# Nanobody mutations against a DUF3168 domain-containing protein

The target is a DUF3168 domain-containing protein from Pumilibacteraceae.

Target sequence: MKDICQAVYEYLCSRKEITARVKDRIYPIILPQSAPLPAIVYAPVLANYDSALQGDTGYVRQTVQFVSHDTTYKKTRELSRLIKKALQDYKGDMCGLNIQAVFIKSDYEYNGNTALKFDTEEYMSSIEFEIHFNEK

Starting nanobody, numbered sequentially along the chain: QVQLQESGGGLVQAGGSLRLSCVASGRTLSDYANVWFRQAPGKERKFVAAIYGESIIYAESVKGRFTISRDNAKNTVHLQMNSLKPEDTAVYYCHSATKNGDEEYWGKGTQVTVSS

Predicted starting complex, target first:
């Protein structure tokens, strides 16, 4: 199975600096209601590069979004920085996929629609990576 | 409005298998992220497996033993659970949501008990 989302999930779970913060709270797609914090959510961005449907066994470009959730702005940004450090410029094997390149496509923070920065579930930081890889 | 109903839980010996089903009424499940969670008494609800578009993701503790699939004709998501362990004992919940969280639905859960 050659799923970039499974690969990035397993890779993040292997990073002690990340699991020290979130333990196993690395969720696909959305943060479930009542999920404990801190947590990381990841999801494919389907609108940009959906090369997995081409039937092509070669080079794939897939954007994956990572959203860090924590109880304060600073902690949220710290968690996002750990994700960036783990993935930015990564090359080589990642859980059975040969990663050719990783590019940051966007990097910004939500405070909801502003102001509620002391609200525990409204602090989020989003990074999108465009990941280039070969299926094995 | 979407309603989710789990079935297929029960008591099984360690090493055995169960197949959970989640049937949706209302909207088509293929338009949503479909996720199985589980919760043992007194514990946090834990991610088990997800299917969204072409992406299928498993928690490390179940990878290789569990298989998630979707039957679009029957609007049903399945979780095939093989090589069951006592640690898999929990209430299993079906979950469906849009990516942005505007719609989120939970089933009532089905109990899985794995005996030694």
């Amino acid at each position: 199975m050659k799923d970039i989302c499974q690969a990035v999930y397993e890779y993040l779970c292997s990073r002690k600096e990340i699991t020290a913060r979130v333990k196993d709270r690395i969720y696909p797609i959305i943060l479930p209601q009542s999920a404990p914090l801190p947590a990381i959510v990841y999801a494919p961005v389907l609108a940009n590069y959906d090369s997995a449907l081409q039937g092509d066994t070669g080079y794939v470009r897939q954007t994956v979004q990572f959203v860090s959730h924590d109880t304060t702005y600073k902690k949220t940004r710290e968690l996002s920085r750990l994700i960036k450090k783990a993935l930015q410029d990564y090359k080589g094997d990642m859980c059975g996929l040969n990663i050719q390149a990783v590019f940051i496509k966007s990097d910004y923070e939500y405070n909801g629609n502003t102001a509620l920065k002391f609200d525990t579930e409204e602090y989020m930081s989003s990074i999108e990576f465009e990941i280039h890889f070969n299926e094995k | 409005q979407v309603q989710l109903q789990e079935s297929g839980g029960g008591l099984v010996q360690a090493g055995g298998s169960l197949r959970l089903s989640c049937v949706a009424s209302g909207r088509t499940l293929s338009d949503y992220a479909n996720v199985w969670f589980r919760q043992a008494p007194g514990k946090e609800r834990k991610f088990v497996a997800a299917i969204y578009g072409e992406s299928i993701i498993y928690a490390e503790s179940v990878k290789g033993r569990f298989t998630i699939s979707r039957d679009n004709a029957k609007n049903t998501v399945h979780l095939q659970m093989n090589s069951l362990k006592p640690e898999d004992t929990a209430v299993y919940y079906c979950h469906s949501a849009t990516k942005n969280g505007d719609e989120e639905y939970w089933g009532k859960g089905t109990q899985v008990t794995v005996s030694s």

All structures and binding effects described here are computed predictions, not laboratory measurements.

## K99N and E104S

The CDR3 double mutation K99N and E104S scores below the starting nanobody, which remains the parent sequence. Neither version can be placed reliably on the target, so contacts cannot explain the difference.

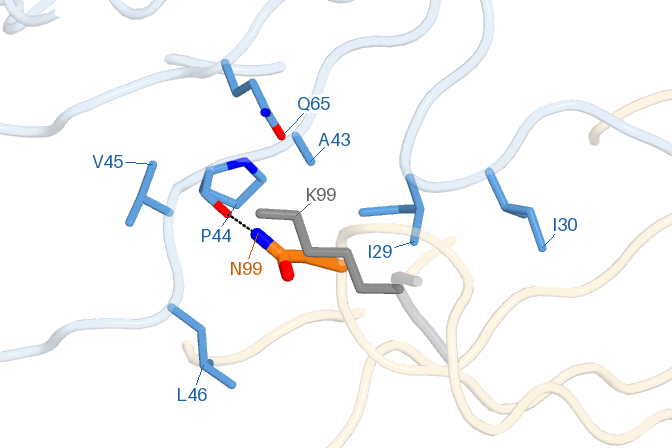
K99N near target I29, I30, P44 and L46, with the old side chain in gray, the new one in orange and target residues in blue. These views use one predicted model apiece and draw its polar contacts as dashes; a bond that most other predictions lack is treated as absent in the text.

## I56L

I56L in CDR2 is predicted to improve binding, and this variant becomes the parent sequence. The nanobody now adopts a well-defined position, with the backbone of L56 hydrogen bonding to target D3. Because that bond does not use the side chain, leucine may help indirectly, through the shape of the loop.

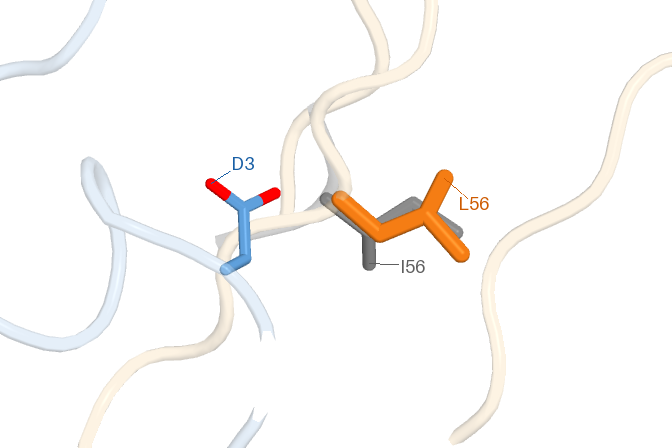
I56L beside target D3.

## I57L

At the next CDR2 position, I57L scores far below the parent sequence and is dropped. I57 rests against target C5, Y9 and Y42, a largely hydrophobic patch, whereas the variant has no dependable binding mode. The two side chains are the same size, which suggests that the position of the branch matters.

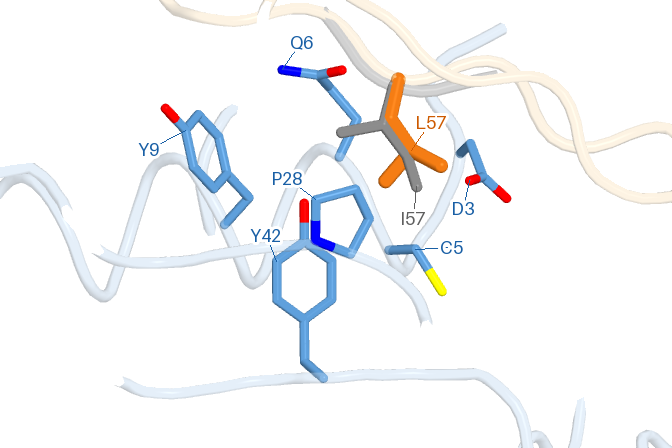
I57L among target C5, Q6, Y9, P28 and Y42.

## E104T

Predicted affinity decreases sharply with E104T in CDR3, so glutamate stays. E104 lies against target Q33 and hydrogen bonds to its backbone. With threonine the arrangement of the complex is uncertain, perhaps because the shorter side chain cannot reach that backbone.

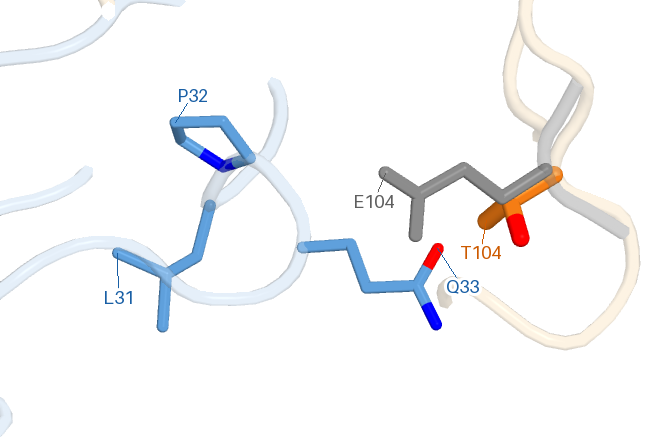
E104T alongside target L31, P32 and Q33.

## I57F

I57F is predicted to impair binding and is not kept. The fit of I57 against target C5, Y9 and Y42 gives way to an unresolved interface. Phenylalanine is also hydrophobic, but its broad, flat ring may be a poor match for this patch.

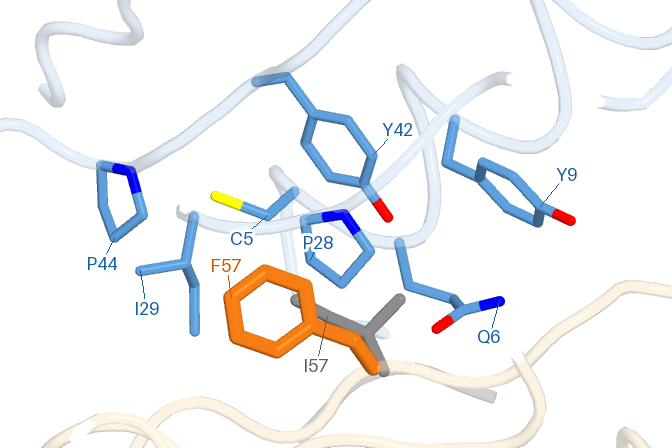
I57F surrounded by target C5, Y9, P28 and Y42.

## E54D and T98Y

Together, E54D in CDR2 and T98Y in CDR3 are expected to reduce affinity, and neither is retained. In the parent sequence, E54 only grazes target D3, and T98 is just within reach of target I30. The variant cannot be docked with confidence, and these marginal contacts do not reveal which mutation is responsible.

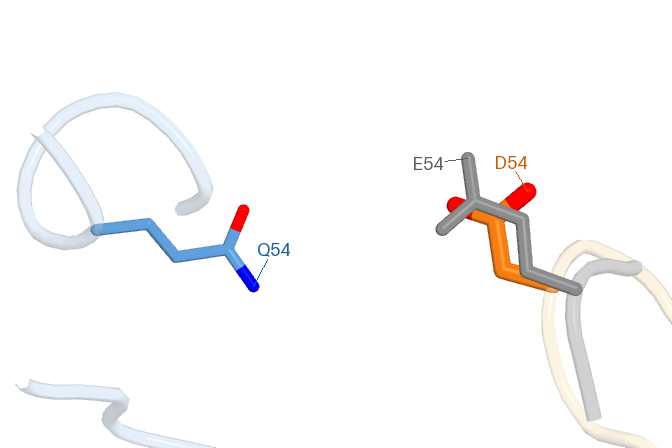
E54D shown with target Q54.

## E54G and S55V

The CDR2 pair E54G and S55V is predicted to be highly damaging and is discarded. Both original residues lightly contact target D3, and S55 also brushes target C5 and P44. The variant lacks a clear placement. Glycine may loosen the loop, or valine may sit poorly beside an acidic group, but the effects cannot be separated.

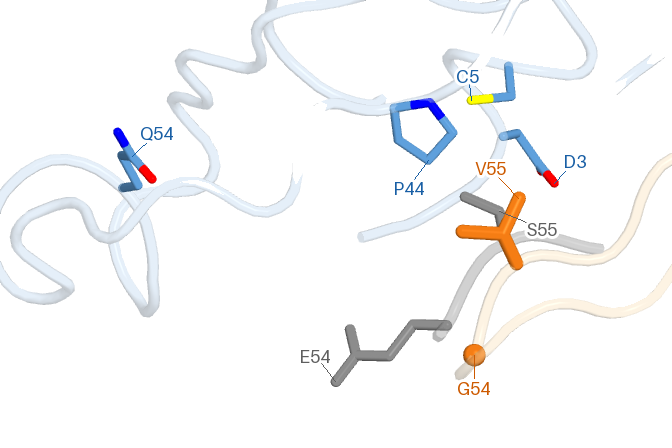
E54G and S55V with target D3, C5, P44 and Q54.

## A33L

Predicted affinity increases greatly with A33L in CDR1, which joins the parent sequence. Alanine and leucine both contact target I29, and the larger side chain plausibly covers that hydrophobic residue more fully.

Elsewhere, nanobody A50 loses its contact with target P28, Y52 with target L46, and I57 with target Y42. The interface appears to resettle, and the contacts alone do not account for the size of the gain.

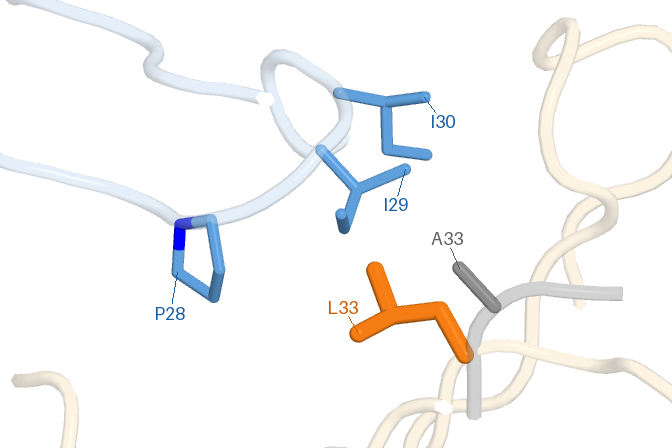
A33L facing target P28, I29 and I30.

## L56M

L56M is expected to reduce affinity substantially, so leucine is retained. L56 makes only glancing contact with target D3 and Q6, yet the methionine variant has no settled orientation. This fits an indirect role for position 56 in shaping CDR2, without establishing one.

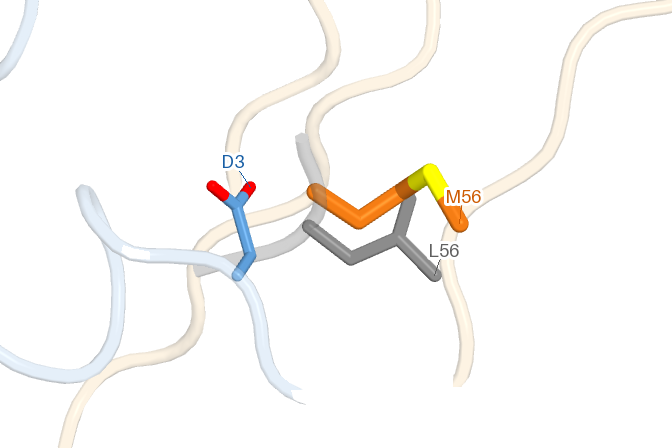
L56M next to target D3.

## I57W

The I57W variant scores far below the parent sequence and is set aside. I57 now nestles among target C5, Q6, Y9 and P28, while tryptophan yields no reliable complex. As with leucine and phenylalanine, a mismatch in shape seems likely, here compounded by much greater bulk.

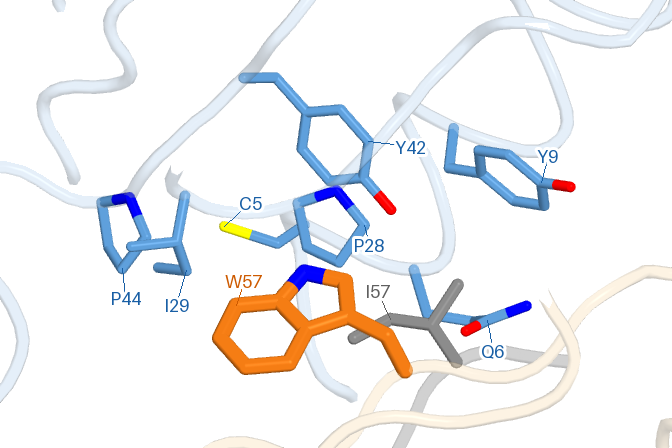
I57W amid target C5, Q6, Y9, P28 and Y42.

## Y58W

Y58W in CDR2 is predicted to impair binding severely, and tyrosine stays. Y58 hydrogen bonds through its backbone to target Q6, but the variant's contacts cannot be assigned. Tryptophan has the same backbone groups, so any disruption of that bond is probably indirect.

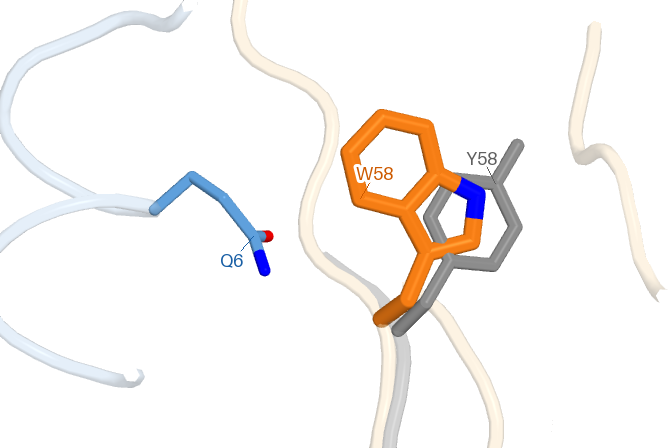
Y58W near target Q6.

## L33Y

With L33Y, predicted affinity decreases steeply, leaving the parent sequence unchanged. L33 sits against target I29, whereas the tyrosine variant has no well-defined position. Taken with A33L, this suggests that the site rewards more aliphatic bulk than alanine offers but does not accommodate a long, rigid ring with a polar tip.

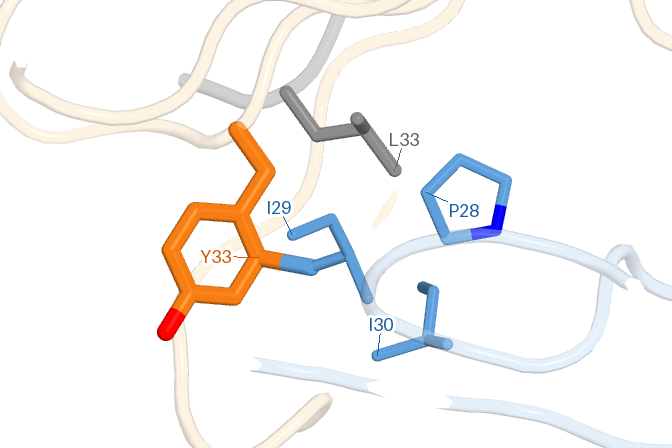
L33Y opposite target P28, I29 and I30.

## A59R and E104Q

Combining A59R in CDR2 with E104Q in CDR3 is expected to enhance affinity, and both enter the parent sequence. Where A59 scarcely reaches target Y9, R59 lies against target D24 and forms a salt bridge with it.

Q104 keeps glutamate's packing against target P32 and Q33 and its hydrogen bond to the target Q33 backbone. It adds a contact with target I30 and a hydrogen bond to the backbone of target L31, plausibly because an amide can donate as well as accept. Nanobody L33 also gains contact with target I30. Either mutation could contribute, and neither is tested alone.

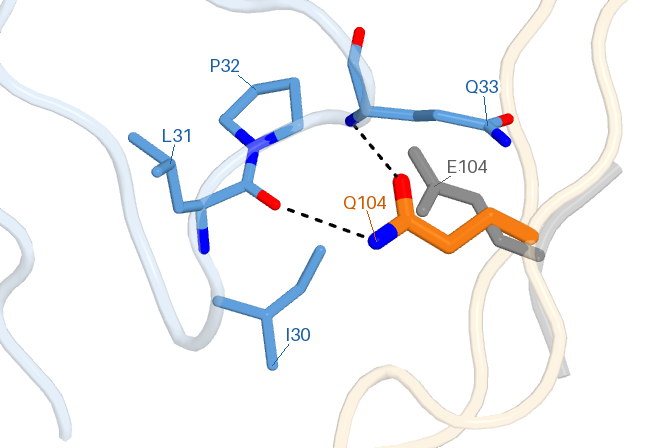
E104Q along target I30, L31, P32 and Q33.

## T98W and Q104N

The CDR3 mutations T98W and Q104N are together predicted to be very damaging, and neither is carried forward. T98 only skims target I30, while Q104 engages the target stretch from I30 to Q33. The variant's binding mode is uncertain. Asparagine may be too short to preserve the hydrogen bonds, but the bulk of tryptophan could also be responsible.

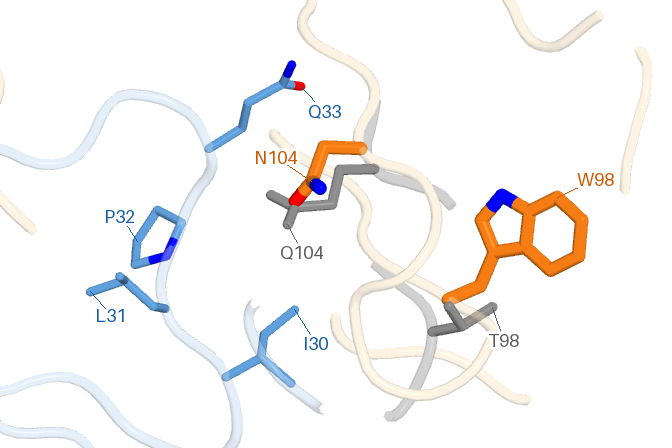
T98W and Q104N with target I30, L31, P32 and Q33.

## I57L in the updated parent sequence

In this background, I57L scores far below the parent sequence and is rejected. This time the variant has a defined interface: L57 keeps isoleucine's contacts with target Y9 and P28, gains target Q6 and Y42, and loses target C5. Isoleucine's particular fit, possibly against target C5, appears to matter more than simply touching more residues.

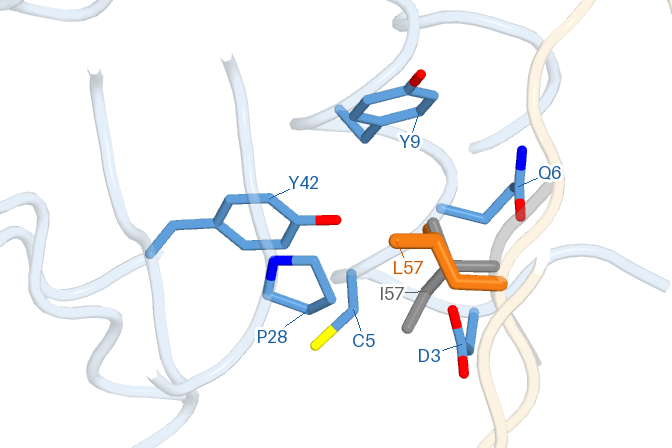
I57L with target C5, Q6, Y9, P28 and Y42.

## A33L, I56L, A59R and E104Q together

The best design carries A33L, I56L, A59R and E104Q. It scores far above the starting nanobody, and its interface is modelled with confidence.

Final sequence: QVQLQESGGGLVQAGGSLRLSCVASGRTLSDYLNVWFRQAPGKERKFVAAIYGESLIYRESVKGRFTISRDNAKNTVHLQMNSLKPEDTAVYYCHSATKNGDEQYWGKGTQVTVSS

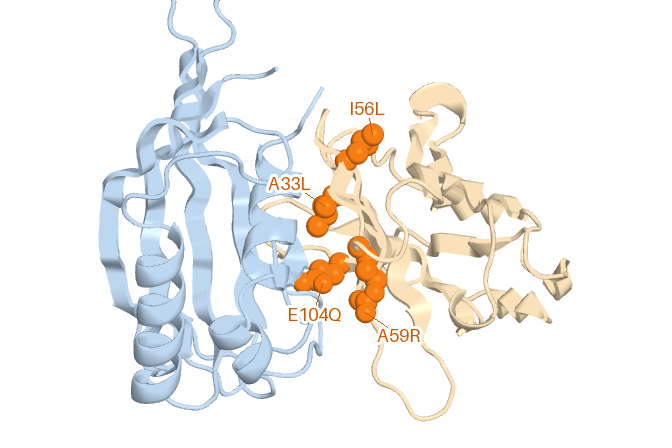
The final complex, with the target in pale blue, the nanobody in pale orange and the mutated side chains as orange spheres.

## What this target wants from a binder

The predictions favor closely fitted hydrophobic side chains at the center of the interface. These are isoleucine at nanobody position 57, against target C5, Y9 and P28, and leucine at 33, against target I29 and I30. Nanobody F37, F47, Y52, A97 and W106 extend this packing over target Y9, Y27 to I30 and P32, although no variant tests them.

Around that center, the favored design uses complementary charges and hydrogen bonds. Nanobody R59 and K46 pair with target D24, E44 with target R25 (despite lying near target D24), and K63 with target E10. Nanobody S55 hydrogen bonds to target D3, the Y58 backbone to target Q6, and Q104 to the backbone of target L31 and Q33. Arginine at 59 and glutamine at 104 are supported only as a pair.

The predictions also favor leucine at nanobody position 56 over isoleucine or methionine, although it makes little direct contact. They argue against leucine or large aromatics at 57, tyrosine at 33 and tryptophan at 58. Shorter side chains at 104 also look unfavorable, though only threonine is tested on its own, and the cautions against changing 54, 55, 98 and 99 rest entirely on double mutations.